Side-chain swaps in a minibinder for organic hydroperoxide resistance protein

The target is organic hydroperoxide resistance protein from leotiomyceta.

Target sequence: MAKALGGQGDVGKTNPEELFAAGYGACFQSAMNASAISLKIKMPEREEDSVVETTVHLVGDMKKLDMGIRVDMKVKVKGLERNQLEKVVAKAKEVCPYSRATKGNVTTNIEVVHG

Starting binder: SRIDLTITVRQPNNGSPKMEIIVSADDDNADLARDAIESLAESYADAGYDVEKSREDGEWRLRVR

A model of the two together, with the target as the first chain:
Amino acid sequence: MAKALGGQGDVGKTNPEELFAAGYGACFQSAMNASAISLKIKMPEREEDSVVETTVHLVGDMKKLDMGIRVDMKVKVKGLERNQLEKVVAKAKEVCPYSRATKGNVTTNIEVVHG
Amino acid sequence: SRIDLTITVRQPNNGSPKMEIIVSADDDNADLARDAIESLAESYADAGYDVEKSREDGEWRLRVR
Repeated sequence: MAKALGGQGDVGKTNPEELFAAGYGACFQSAMNASAISLKIKMPEREEDSVVETTVHLVGDMKKLDMGIRVDMKVKVKGLERNQLEKVVAKAKEVCPYSRATKGNVTTNIEVVHG
Repeated sequence: SRIDLTITVRQPNNGSPKMEIIVSADDDNADLARDAIESLAESYADAGYDVEKSREDGEWRLRVR
């Protein structure tokens, strides 16, 4: 439990925002890999050439018990043309369970960063 | 008080432990950002990962491998 959410004083606790970001990023990377196969688009073989950066913004007012999150994601894939990567990302949004779970409730922006 | 804390997780394809976590906050919540990265560093180190904490461009960074 993060201290920002009223943790009980113990340190070394998991951070819910980090866990969400890591889970979403991993899920989205898997969804992109599966989507690329379906679209017959070859994803790069080197792990460092396909990177997802998932940012969770924890925002709100703790005194009013009014906290929320927003998500920004940057997808950085080398060796694909922009239009190919955009197709993979569009399909990944349809199939990724985290994207489906957050739709209509959590402001989410997914940016394709051509590299 | 208002809170605006961001946590960024940078993940290469493959679920590699070569993960990077970036934490920042507005000035009013700088202590929260420092506490978060220190707690994450302890958690990953306790779990057996090699961790390297740094401060770059006004942001805390934790490299996990």

All structures and binding effects here are model predictions, and experiments might show otherwise.

The first step is T6S+L40I. The binder's Thr6 rests against the target's His57, and its Leu40 against the target's Asn15 and Glu18. The variant far outperforms the start in silico and becomes the running best. Ser6 now hydrogen-bonds to His57, Ile40 keeps the leucine's partners, and the binder's Ile3 gains contact with the target's Leu58. The new bond may help, though either swap could be responsible.

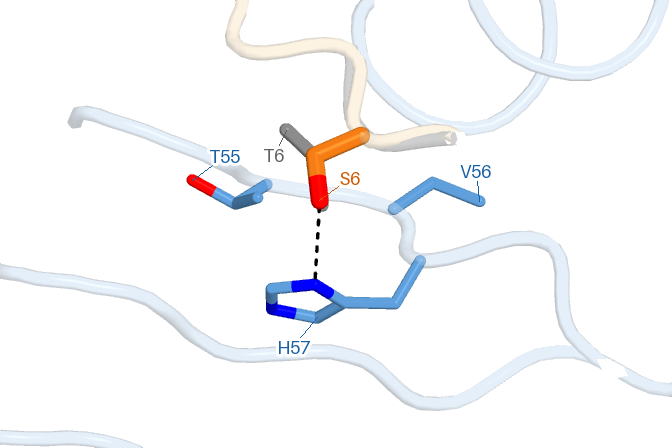
T6S beside the target's Thr55, Val56 and His57, with the old side chain gray, the new one orange and target residues blue. Here and below, any dashes link polar atoms that lie close in one sampled model; some don't hold up in repeat predictions, and the text doesn't count them.

Next comes T8K+V9T+P12R+N13T. Thr8 hydrogen-bonds to the target's Thr55, Val9 sits against its Ala21 and Ala22, Pro12 makes only glancing contacts, and Asn13 bonds to its Asn33, Glu47 and Ser50. By the model, this variant is less likely to bind and is dropped. Lys8 and Thr13 give up those hydrogen bonds, a plausible cost, while Thr9 brings a hydroxyl to a nonpolar patch.

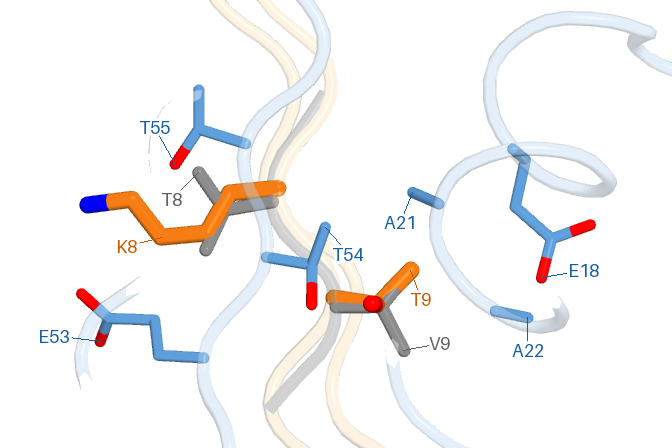
V9T and T8K with the target's Ala21, Ala22, Glu53 and Thr55.

G15P changes a loop glycine that has no lasting contact with the target. The variant underperforms badly in silico, and the model cannot place it reliably. Lost contacts cannot explain this; rigid proline may strain the loop as it stands.

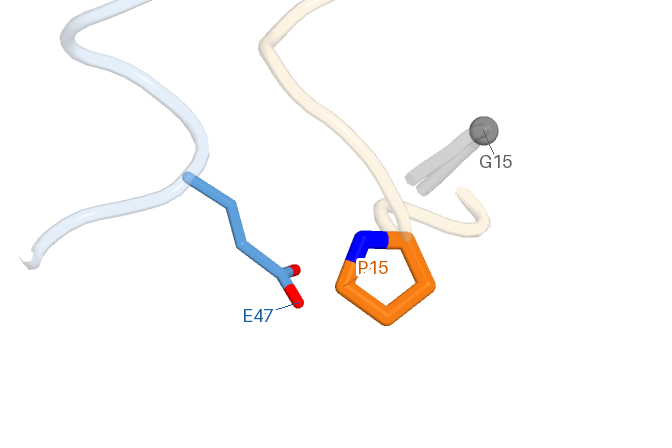
G15P near the target's Glu47.

I3H+Q11R+I21Y+Y44H alters four contact residues. Ile3 lies against the target's Leu58, Met62 and Met67, Gln11 fits against its Ala22 and Gly25, and Ile21 and Tyr44 both meet its Glu18, the tyrosine with a hydrogen bond. The model finds the result far less likely to bind and settles on no convincing complex. A polar ring at a greasy site or a long arginine in a tight space could be at fault, but the swaps cannot be separated.

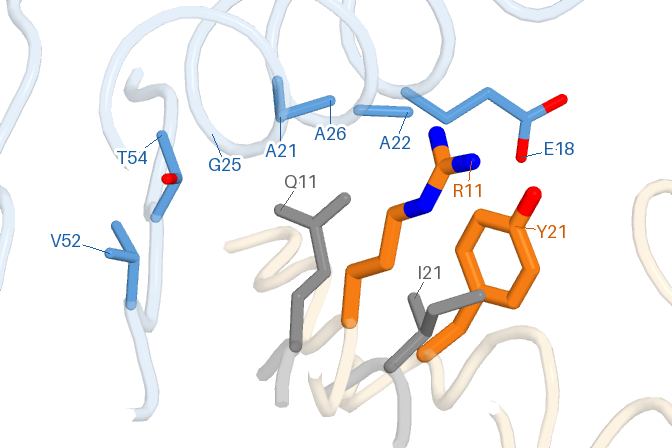
Q11R and I21Y with the target's Glu18, Ala22, Gly25 and Val52.

D4N removes the charge from a strand residue that only brushes the target's Leu58 and Val59. The prediction is essentially unchanged, so the running best stays. Asn4 is just as peripheral, suggesting that this charge matters little.

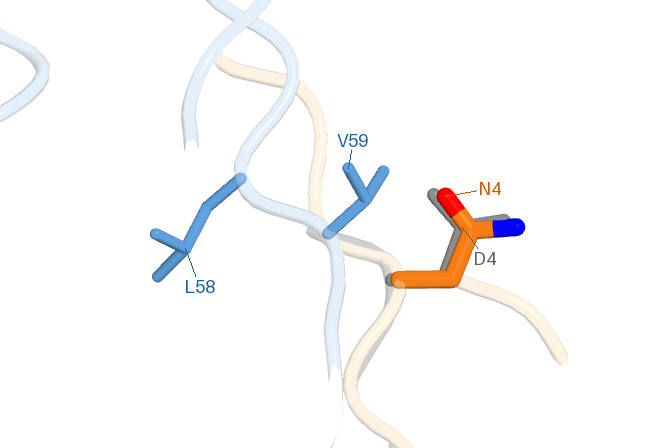
D4N beside the target's Leu58 and Val59.

In S1D+I21L, Ser1 skims the target's loop from Gly60 to Lys63, while Ile21 contacts its Glu18. The pair falls far behind the running best in silico. Asp1 reaches Lys63 and Leu21 still meets Glu18, but the binder's Leu5 loses its side-chain contact with the target's Leu58. That loosening may contribute, although the contacts hardly explain so large a drop.

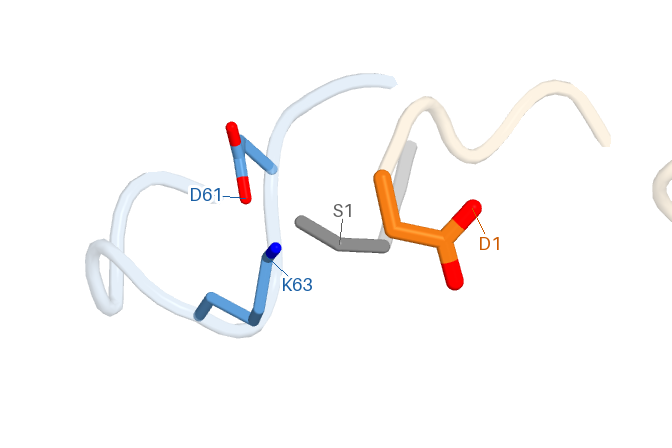
S1D with the target's Asp61 and Lys63.

I3Y+I40G replaces the isoleucine beside the target's Leu58, Met62 and Met67 and the one beside its Asn15 and Glu18. Binding becomes much less likely, by the model. Tyr3 keeps only Met62 and loses the backbone bond to the target's Gly60, while Gly40 has no stable contact. Tyrosine is probably too bulky for its site, and glycine both removes packing and tends to weaken a helix.

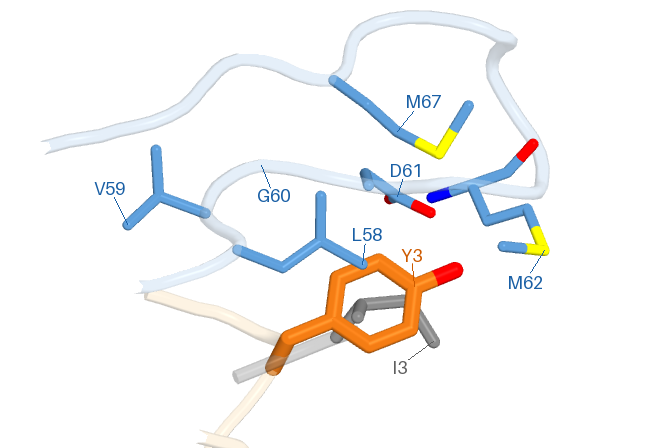
I3Y with the target's Leu58, Gly60, Met62 and Met67.

The following step is V9P+S39F. Val9 pairs its backbone with the target's Thr54 and covers its Ala21 and Ala22; Ser39 grazes the target's Gly12 to Asn15. In silico the variant does far worse, with no dependable binding arrangement. Proline lacks the amide hydrogen used in strand pairing, making it a natural suspect, though the large Phe39 could also interfere.

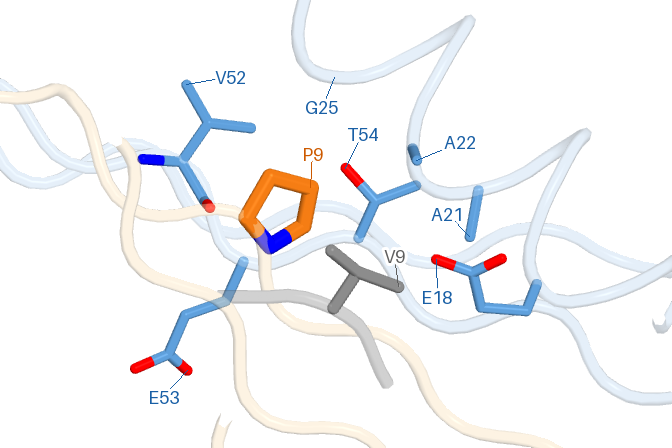
V9P with the target's Ala21, Ala22 and Thr54.

R2H+N14G+R55F+R63N involves two arginines without stable target contacts, plus Arg2, which brushes the target's Gly60 and Asp61, and Asn14, which hydrogen-bonds to its Glu47. The variant performs about as well as the running best in silico and is not kept. His2 remains marginal and Gly14 loses the hydrogen bond, which therefore seems dispensable.

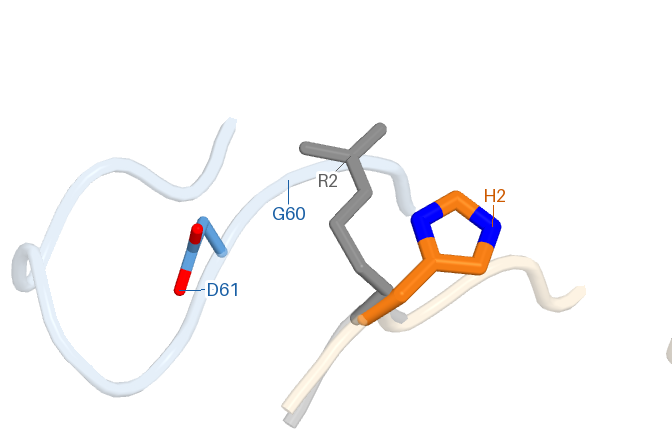
R2H near the target's Gly60 and Asp61.

S39P alone changes the helix serine at the edge of the target's Gly12 to Asn15 loop. The model rates it less likely to bind, and it is discarded. Pro39 gains contact with the target's Lys13, but the binder's Ile3 slips off the target's Leu58. Proline may distort the helix and shift the fit elsewhere.

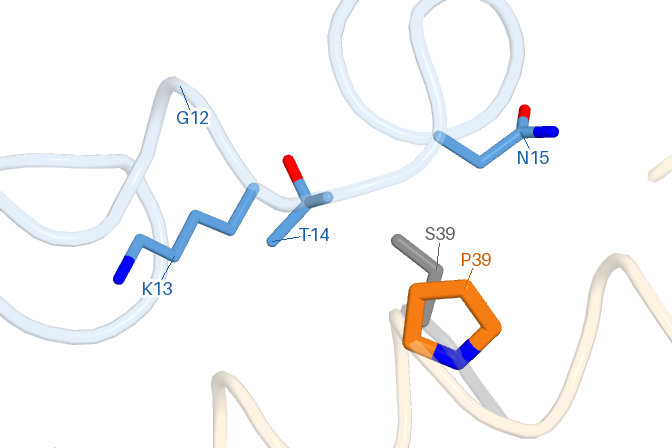
S39P with the target's Gly12, Lys13, Thr14 and Asn15.

D4N+N14G+G15P+E52D combines three familiar swaps with a new one. Asp4 brushes the target's Leu58 and Val59, Asn14 bonds to its Glu47, and Gly15 and Glu52 have no regular partners. This combination outperforms the running best in silico and replaces it, with all four swaps carried forward. The contacts offer no explanation, since Gly14 and Pro15 only graze Glu47. G15P was very costly alone, so perhaps a flexible glycine next door lets the loop accommodate proline, though no variant tests that pair by itself.

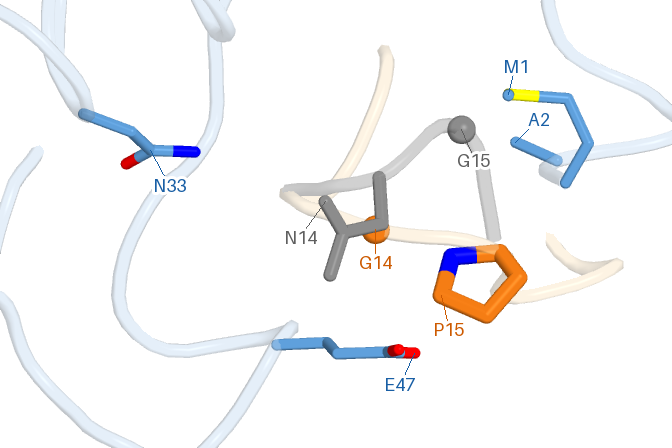
N14G and G15P near the target's Asn33 and Glu47.

In T8Q+P12E+S16F+M19K, Thr8 bonds to the target's Thr55 and Pro12 lies against its Glu47 and Glu48, while Ser16 and Met19 make only light contact. The model sees no real difference, and the swaps are left behind. Gln8 preserves the hydrogen bond and adds contact with the target's Glu53, whereas Glu12 puts a negative charge near Glu48. Gains and losses may cancel.

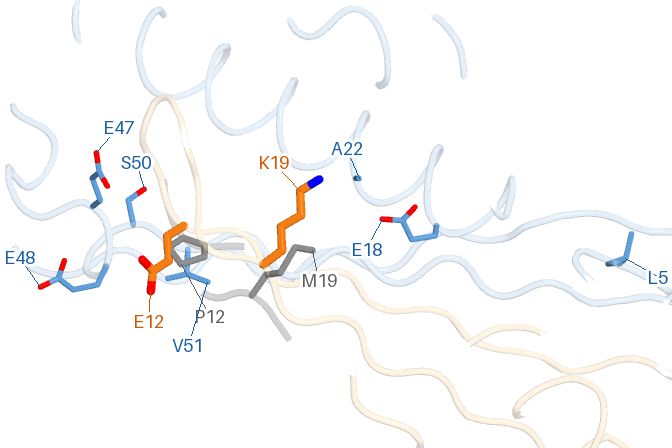
P12E and M19K with the target's Glu18, Ala22, Glu47 and Glu48.

R10L+Q11N changes neighboring strand residues. Arg10 forms a salt bridge with the target's Glu53 and touches its Val51; Gln11 lies against its Ala22 and Gly25, hydrogen-bonding to the Ala22 backbone. This variant is far less likely to bind, by the model. Leu10 cannot pair with an acid, and the shorter Asn11 loses Ala22, though it finds a bond with the target's Gln29. Lost charge, lost reach or both may be to blame.

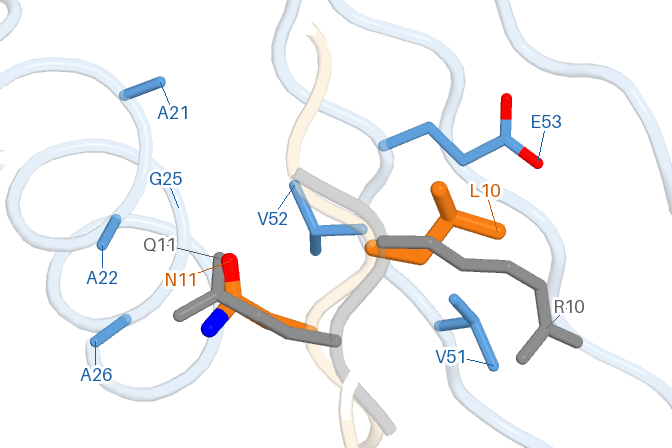
Q11N and R10L with the target's Ala22, Gly25, Val51 and Glu53.

Then comes I3Y+I40D+S43N+Y49W. Ile3 occupies the target's patch around Leu58 and Met67, Ile40 meets its Asn15 and Glu18, Ser43 touches its Thr14, and Tyr49 has no stable contact. The set underperforms by a wide margin in silico. Tyr3 moves to the target's His57, Val59 and Arg70, and the binder's Asn4 now pairs with Leu58, suggesting that the strand has slipped. Asp40 sits near the like-charged Glu18, which loses its packing against the binder's Tyr44. Either disturbance could outweigh the new bonds from Asn43 to the target's backbone.

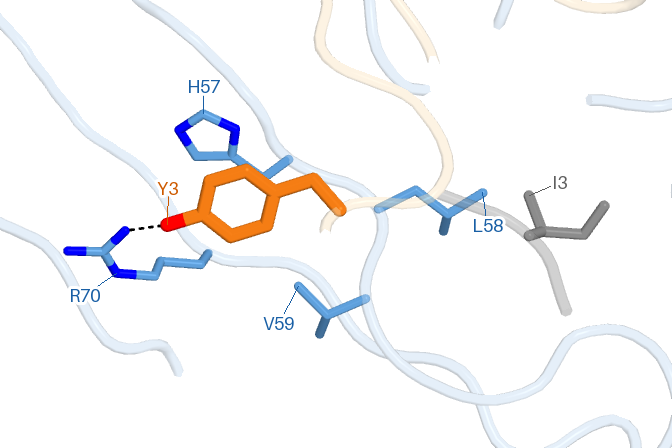
I3Y with the target's His57, Leu58, Val59 and Arg70.

P17G swaps a loop proline that has no persistent target contact. By the model the variant is more likely to bind, and it becomes the running best. Gly17 makes a backbone hydrogen bond to the target's Glu47, the binder's Ser16 also bonds to Glu47, and the backbone of its Lys18 bonds to the target's Glu48. Glycine's flexibility and free amide hydrogen probably let the loop settle against these acids, even though the binder's Arg10 loses its bridge to the target's Glu53.

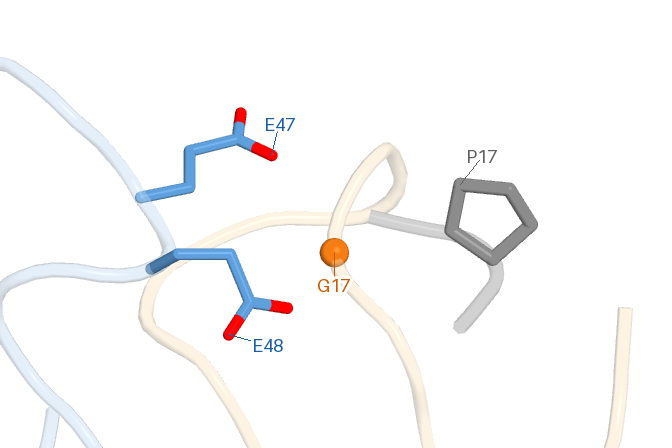
P17G with the target's Glu47 and Glu48.

K18R+A41R changes Lys18, whose backbone bonds to the target's Glu48, and Ala41, which has no regular partner. The result is level with the running best in silico and is not adopted. Arg18 keeps the same bond and Arg41 finds no partner, so the arginines appear to add little.

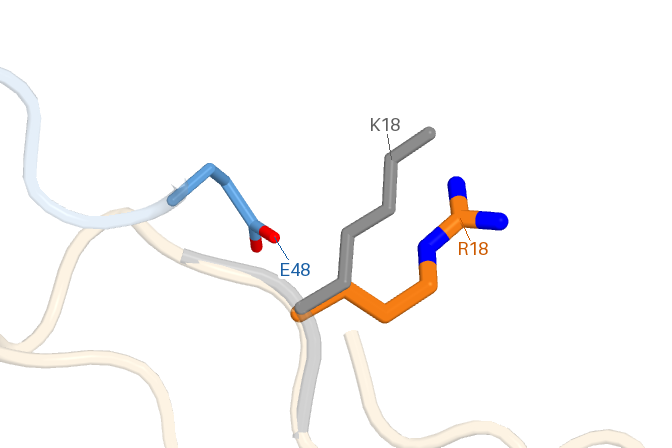
K18R beside the target's Glu48.

R2N+K18R pairs the same lysine swap with a change to Arg2, at the fringe of the target's Gly60 and Asp61. Predicted binding again holds steady, leaving the running best in place. Asn2 is equally marginal, and the bond from Arg18 to the target's Glu48 uses the backbone, which likely makes lysine and arginine interchangeable.

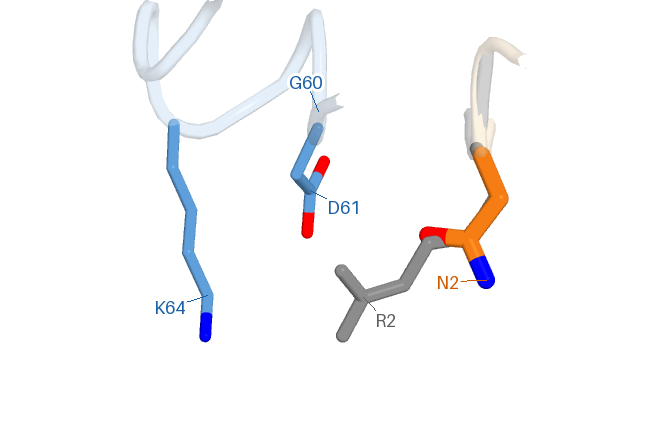
R2N near the target's Gly60, Asp61 and Lys64.

The best design overall carries D4N+T6S+N14G+G15P+P17G+L40I+E52D. It far outperforms the start in silico, and the model is confident of its interface.

Final binder: SRINLSITVRQPNGPSGKMEIIVSADDDNADLARDAIESIAESYADAGYDVDKSREDGEWRLRVR

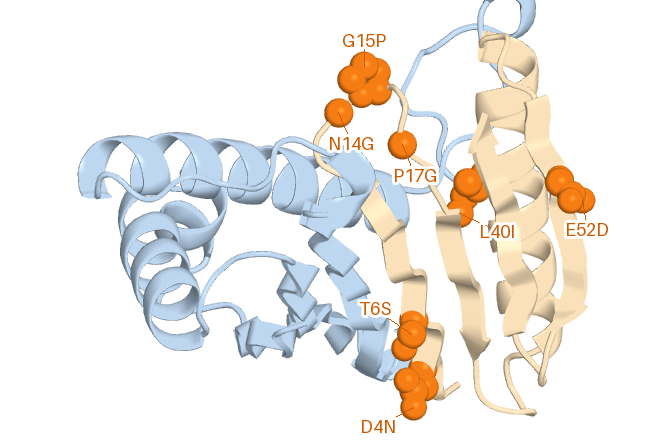
The final complex, with the target pale blue, the binder pale orange and side chains that differ from the start as orange spheres.

For this target, the predictions favor a binder strand that extends the target's sheet, with Ile3, Leu5, Ile7, Val9 and Gln11 pairing with the target's Gly60, Leu58, Val56, Thr54 and Val52. Aliphatic side chains suit the first four, and glutamine at binder position 11 reaches the target's Ala22. On the strand's other face, Ser6 and Thr8 supply hydrogen bonds to the target's His57 and Thr55, and Arg10 complements its acidic Glu48 and Glu53.

Beyond the strand, the predictions favor Asn13 bonding to the target's Asn33, followed by a loop whose Gly17 allows hydrogen bonds to the target's Glu47 and Glu48. The binder's Ile21, Ile40 and Tyr44 surround the target's Glu18, with the tyrosine offering a hydrogen bond.

The predictions disfavor proline at binder position 39, or at 15 in the original loop. On evidence from combined swaps, they also argue against rings at position 3, proline within the paired stretch, shorter residues at 10 and 11, and glycine or an acid at 40. Binder positions 2, 4, 41, 55 and 63 appear tolerant of the swaps tried.